# Mutating a minibinder against an mRNA interferase

The starting design was a helical minibinder of 70 residues, modelled with its second and third helices against an mRNA interferase from Coriobacteriia.

Target: MVMICEQGDIIAVDFEPSVGHEPNKYRPALVVSSNTFNARSSLTAVCPITSVNNGYPLHVGIDHEEVRGFVCVEQVRTVDLSNRRCKRLAQASEDDMGLVLSYVASIFGL

Starting design: MTFEQLEAIKKRFRQLTARVVAAKGPGERERRLNALMDHWREAMSRASEPDDRQDINMALFVQFMIIPNS

Co-folded model of the target and the binder:
Amino acid sequence: MVMICEQGDIIAVDFEPSVGHEPNKYRPALVVSSNTFNARSSLTAVCPITSVNNGYPLHVGIDHEEVRGFVCVEQVRTVDLSNRRCKRLAQASEDDMGLVLSYVASIFGL
Amino acid sequence: MTFEQLEAIKKRFRQLTARVVAAKGPGERERRLNALMDHWREAMSRASEPDDRQDINMALFVQFMIIPNS
């Protein structure tokens, strides 16, 4: 069964795939890339979610189902999920996604 | 890669994206999206350093933020 990540999904993902012999850490992240981008590139753009409030201006607080923390928009990155395990944890609200996407656009001057 | 090489790649991304946005009808849109994706694949074939690859992938992501979903 192939799980397709969609914009707005909160997933558990390993940002540092196996380097050396230690188990990697799965961390929550918010999918910000469009479904078309995800499908055409096999990449997914995500923002990590942290439990620590560092006071960074682009952090967006969330509390959705099993996930509570701060979306770190300034740390947006692409990941290739074709060779990685990920687990869908929750779906962000439309209001939270609107704010997150506005911050992502602002970072790139859009 | 050099800064100038990466900037040329990103400039071409912007040019191809403008063509996708201007497409008239779904067939032309599809062909222009394919051209954008071909540019991405070609750029990735030339990039070996992880930071360069991330930069190119992020540049592609930025284009998809511009392209209307409809």

Helix 3 supplied most of the interface, setting M58, F61, V62 and M65 against a largely hydrophobic surface that included target F37, V76, V104, F108 and L110. Helix 2 lay alongside target R40, S41 and L43. All structures and changes in binding described here were computed, not measured. Each design was made from, and compared with, the best so far, called the parent sequence.

1. A first look at M37Q/N57Y/F64V predicted far weaker binding. In the parent, M37 lay against target R40 and S41, N57 against target L43 and T78, and F64 against target T36, F37 and R40. The variant could not be placed reliably, so lost packing or crowding by tyrosine remained only possible causes.

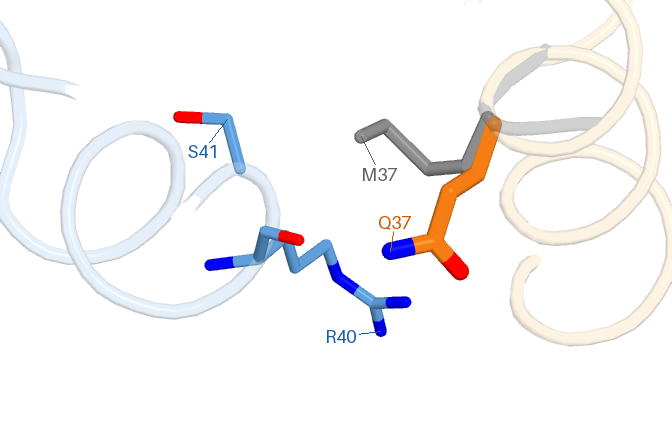
M37Q overlaid on the parent's pose near target R40 and S41, with the old side chain gray, the new one orange and target residues blue. The close-ups each come from a single predicted structure, whose polar contacts are dashed; the text goes by what most predictions agree on, which may be fewer bonds.

2. W40A/Q54Y/L60R appeared to impair predicted binding severely. Binder W40 had touched target S41 and L43, Q54 had hydrogen-bonded to target T78, including its backbone, and L60 had met target F37. No dependable complex emerged to show which change mattered most.

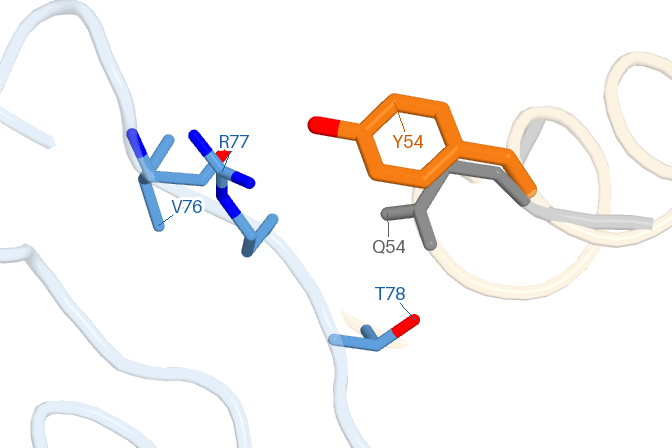
Q54Y overlaid on the parent's pose near target V76, R77 and T78.

3. With F61R, binding was expected to be far poorer. The phenylalanine had nestled among target V32, S33, F37, A45 and V104. Although the variant's placement was uncertain, this mostly nonpolar pocket probably could not compensate for burying a charge.

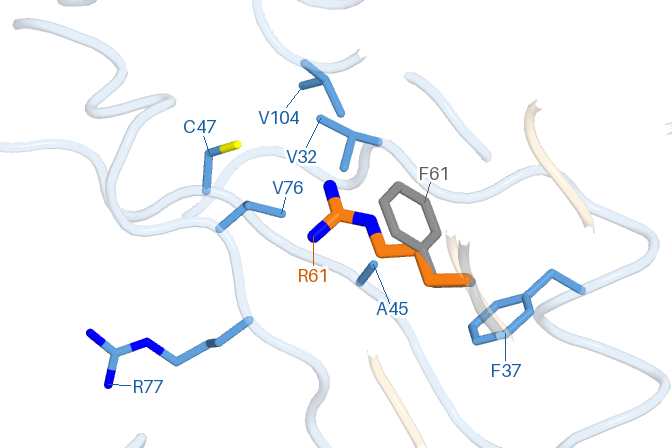
F61R overlaid on the parent's pose among target V32, F37, A45 and V104.

4. The E30W/Q54F/V62M variant was predicted to bind much less strongly than the parent sequence. It removed the side chains that formed a salt bridge to target R40 and hydrogen bonds to target T78, and lengthened one touching target F108. Without a trustworthy structure, the cause stayed unresolved.

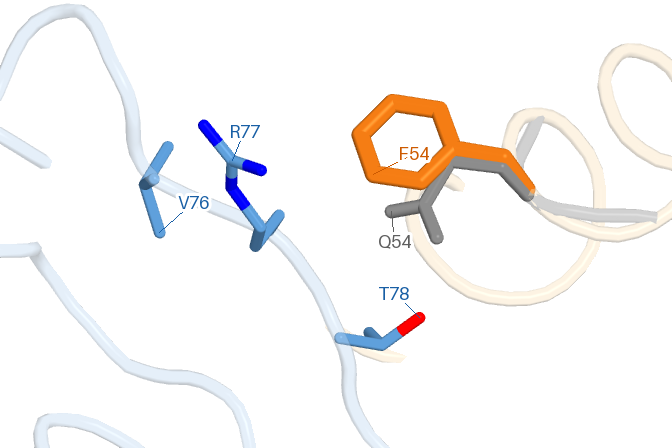
Q54F overlaid on the parent's pose beside target V76, R77 and T78.

5. Against F64W, the parent sequence remained by far the better predicted binder. Binder F64 had rested on target T36, F37 and R40. Tryptophan is also aromatic, so its larger ring may have fitted poorly, though no reliable model showed this.

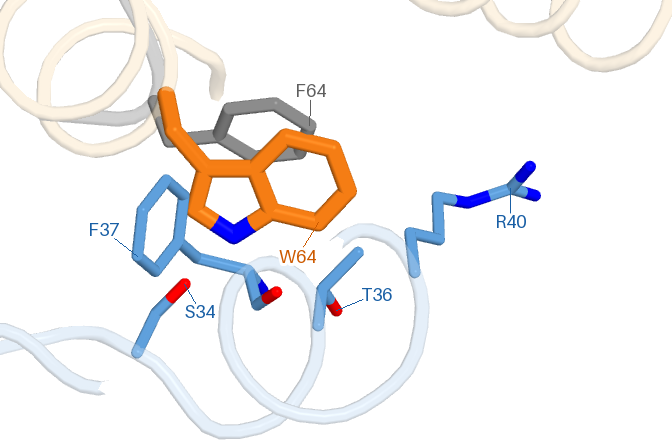
F64W overlaid on the parent's pose near target T36, F37 and R40.

6. Introducing L60R/F61L/N69M gave much looser computed binding. Binder L60 and F61 had both contacted target F37, whereas N69 only grazed target S34. Added charge and a lost ring plausibly disrupted the hydrophobic packing, but the new contacts could not be established.

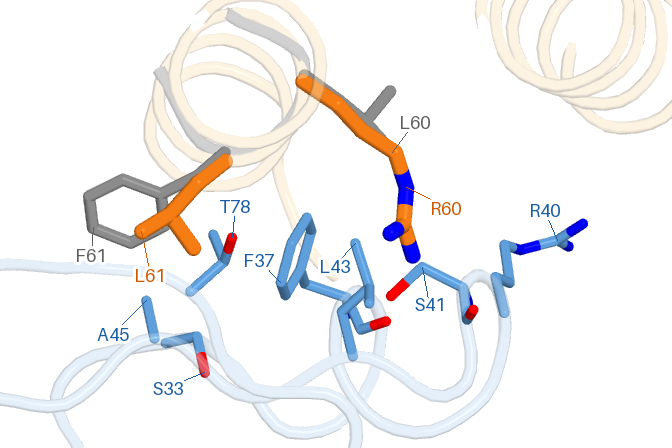
F61L and L60R overlaid on the parent's pose near target S33, F37, L43 and A45.

7. Assessment of F3P predicted a large gain in binding, and this design became the parent sequence. Neither residue at this helix 1 position held a lasting target contact. Elsewhere, binder M58 reached target T78 and V62 reached target L110, while W40 left target L43. These small shifts did not readily explain the gain. Proline often suits the first turn of a helix, so the effect may have come through the binder's own fold.

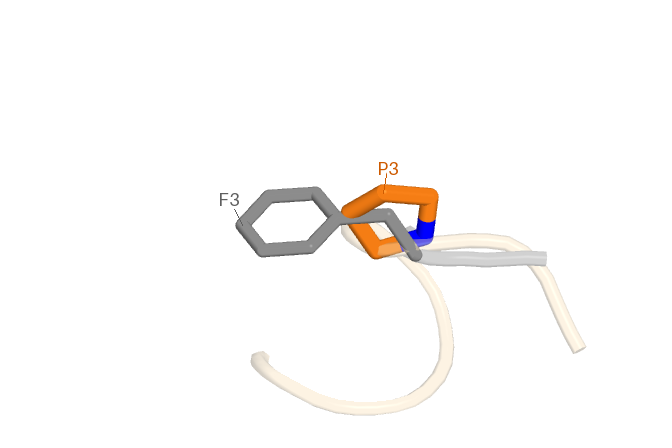
F3P in the binder, with no target residue near enough to draw.

8. M37E/W40N/Q54S appeared to weaken modelled binding greatly. Polar groups replaced the methionine and tryptophan that had covered target R40 and S41, and serine was perhaps too short to reach target T78. Glutamate could in principle pair with that arginine, but no credible arrangement was obtained.

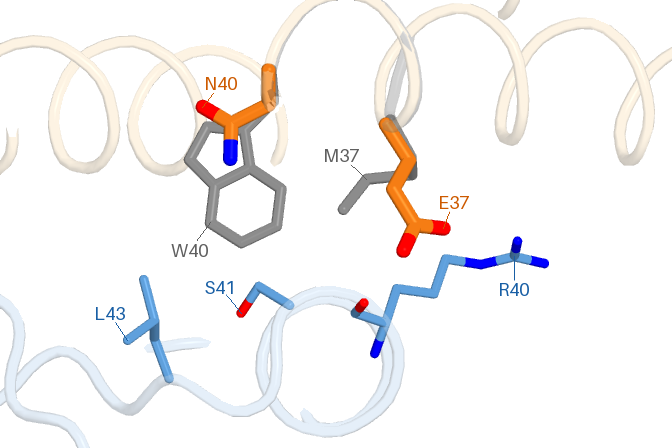
M37E and W40N overlaid on the parent's pose near target R40, S41 and L43.

9. With N57R/L60V/M65R, much poorer binding was expected. Binder N57 had adjoined target L43 and T78, L60 target F37, and M65 target V104, A105 and L110. The complex was poorly defined, but arginines seemed ill suited to these largely nonpolar neighbours.

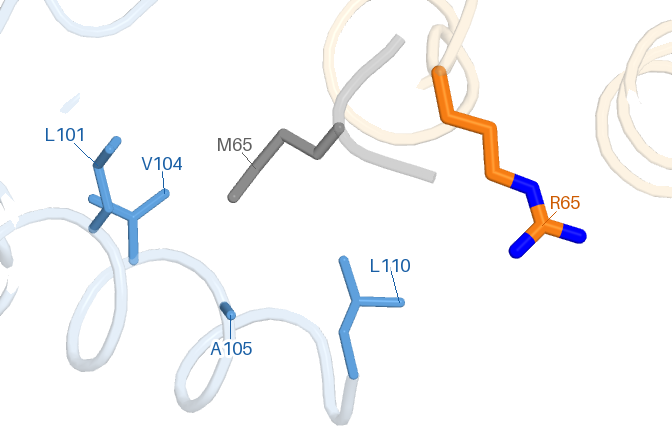
M65R overlaid on the parent's pose near target V104, A105 and L110.

10. The Q54Y/M58I/L60W variant seemed, by prediction, to bind far less strongly than its parent. Flexible M58 had stretched across target V76, R77, T78 and F108, a fit that branched isoleucine might not reproduce. Bulky rings also replaced the partners of target T78 and F37. No clear binding mode distinguished these explanations.

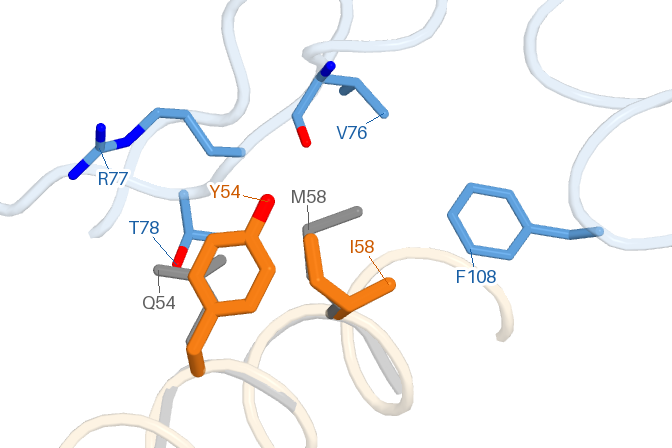
M58I and Q54Y overlaid on the parent's pose near target V76, R77, T78 and F108.

11. M65D left the parent sequence well ahead, with a large loss in predicted binding. The variant had no convincing placement. Its short, charged aspartate was probably a poor substitute for methionine against hydrophobic target V104, A105 and L110.

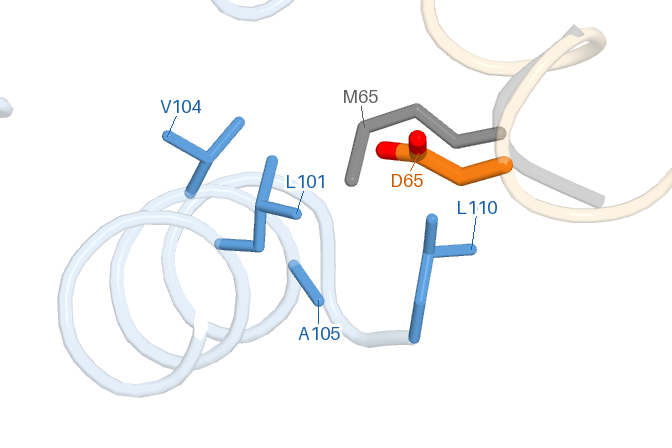
M65D overlaid on the parent's pose beside target V104, A105 and L110.

12. Introducing Q54N/F61L/V62L loosened computed binding greatly. The shorter N54 lost the hydrogen bonds to target T78, although binder N57 formed one instead. L61 gave up target V32 and V104 while gaining F108, and L62 retained target F108 and L110. Binder I66 also slipped off target L110. Reach and shape apparently mattered even when the chemistry was conserved.

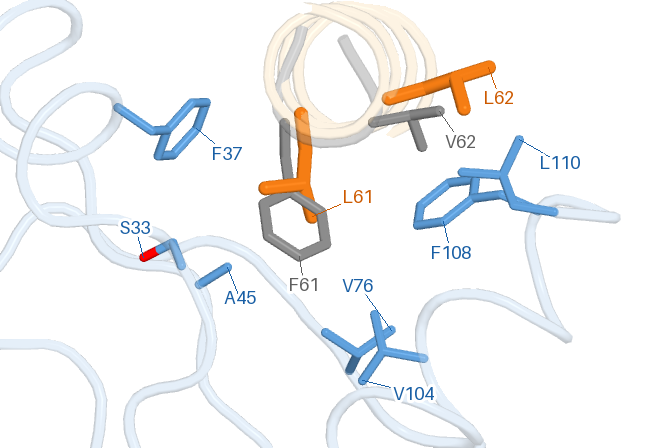
F61L and V62L near target F37, A45, V104, F108 and L110.

13. Evaluation of L33V/M65L/P68D predicted better binding, and all three mutations were carried forward. Where proline had made no persistent contact, D68 hydrogen-bonded to target S34, whose hydroxyl is a natural partner for a carboxylate. L65 kept target L110 but lost V104 and A105. V33 only brushed target R40, which exchanged its salt bridge with binder E30 for a hydrogen bond with binder N34. Binder F61 also gained target F108. The new hydrogen bonds may have helped, but no mutation was tested alone here.

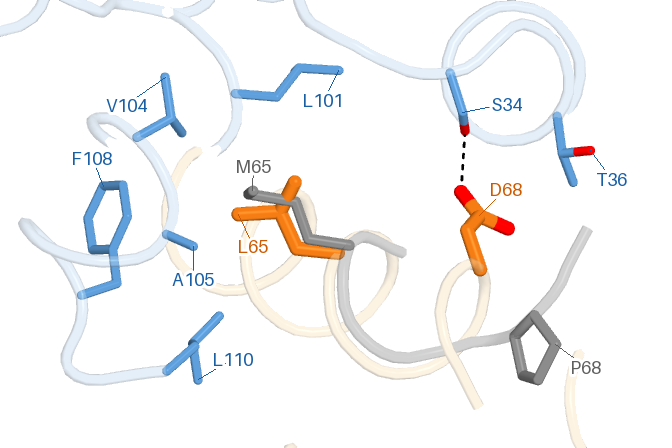
M65L and P68D near target S34, V104, A105 and L110.

14. A35K/S48T/D68E appeared to leave predicted binding about the same, and the parent sequence was kept. Binder positions 35, in helix 2, and 48, in a loop, did not steadily engage the target before or after. E68 preserved the hydrogen bond to target S34, suggesting that either acid could serve, although binder F61 lost target V32.

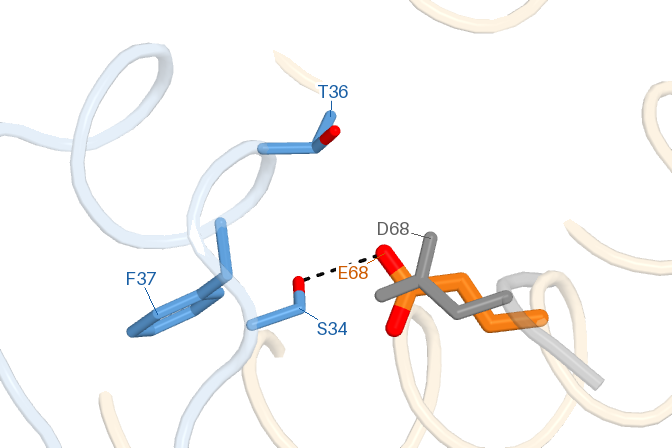
D68E beside target S34, T36 and F37.

15. With M37Q/L60V/F61V, binding was expected to be far worse. Q37 formed hydrogen bonds to target R40, and V60 still touched target F37. However, V61 no longer reached target V32, V104 or F108, and binder L65 parted from target L110. An underfilled pocket was a plausible cause, though the other mutations could have contributed.

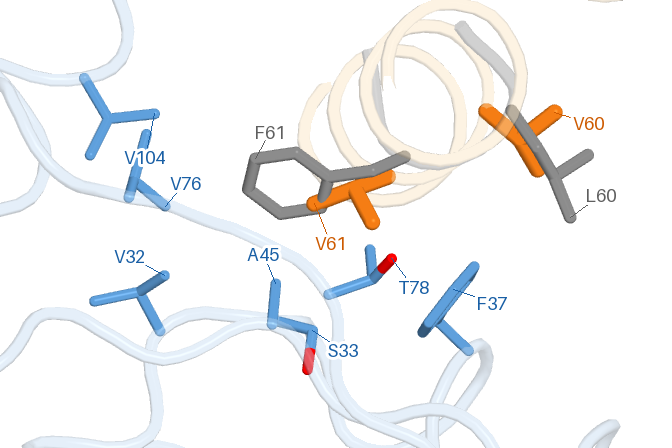
F61V and L60V near target V32, F37, A45 and V104.

16. The L65M variant was predicted to bind about as strongly as the parent sequence, which was retained. Methionine recovered target V104 and A105, and binder V62 regained target L110, while F61 lost target F108. Either hydrophobic residue seemed adequate, implying that the gain in design 13 owed more to L33V, P68D or both.

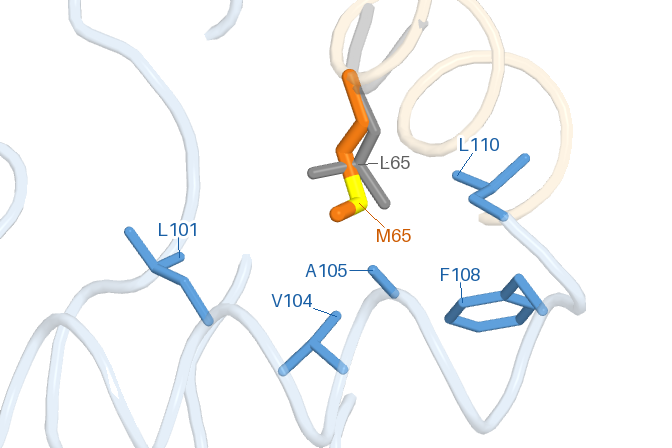
L65M near target V104, A105, F108 and L110.

The best design overall was design 13, carrying F3P/L33V/M65L/P68D. It was predicted to bind far better than the start, with a confidently modelled interface.

Final design: MTPEQLEAIKKRFRQLTARVVAAKGPGERERRVNALMDHWREAMSRASEPDDRQDINMALFVQFLIIDNS

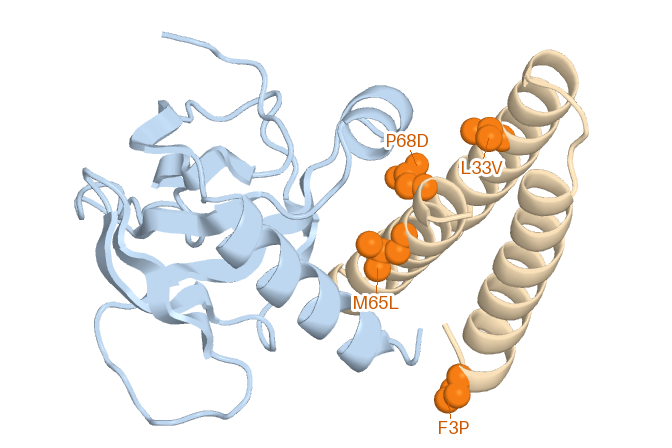
The whole final complex, with the target pale blue, the binder pale orange and side chains that differ from the start as orange spheres.

For this target, the predictions favored a hydrophobic face on helix 3. At its centre, binder F61 filled the pocket lined by target V32, S33, F37, A45, V104 and F108. Around it lay binder M58, L60, V62 and I66, with phenylalanine preferred to tryptophan at 64 and either leucine or methionine at 65. Polar side chains flanked this face: glutamine at 54 for target T78 and an acid at 68 for target S34. On helix 2, M37 and W40 covered target R40, S41 and L43, while proline was favored at binder position 3, away from the interface.

The clearest things to avoid were arginine at 61, aspartate at 65 and the larger ring at 64, each tested alone. Designs that shrank F61 or replaced M37, W40, Q54 or L60 were also predicted to bind much worse, although those mutations always came with others.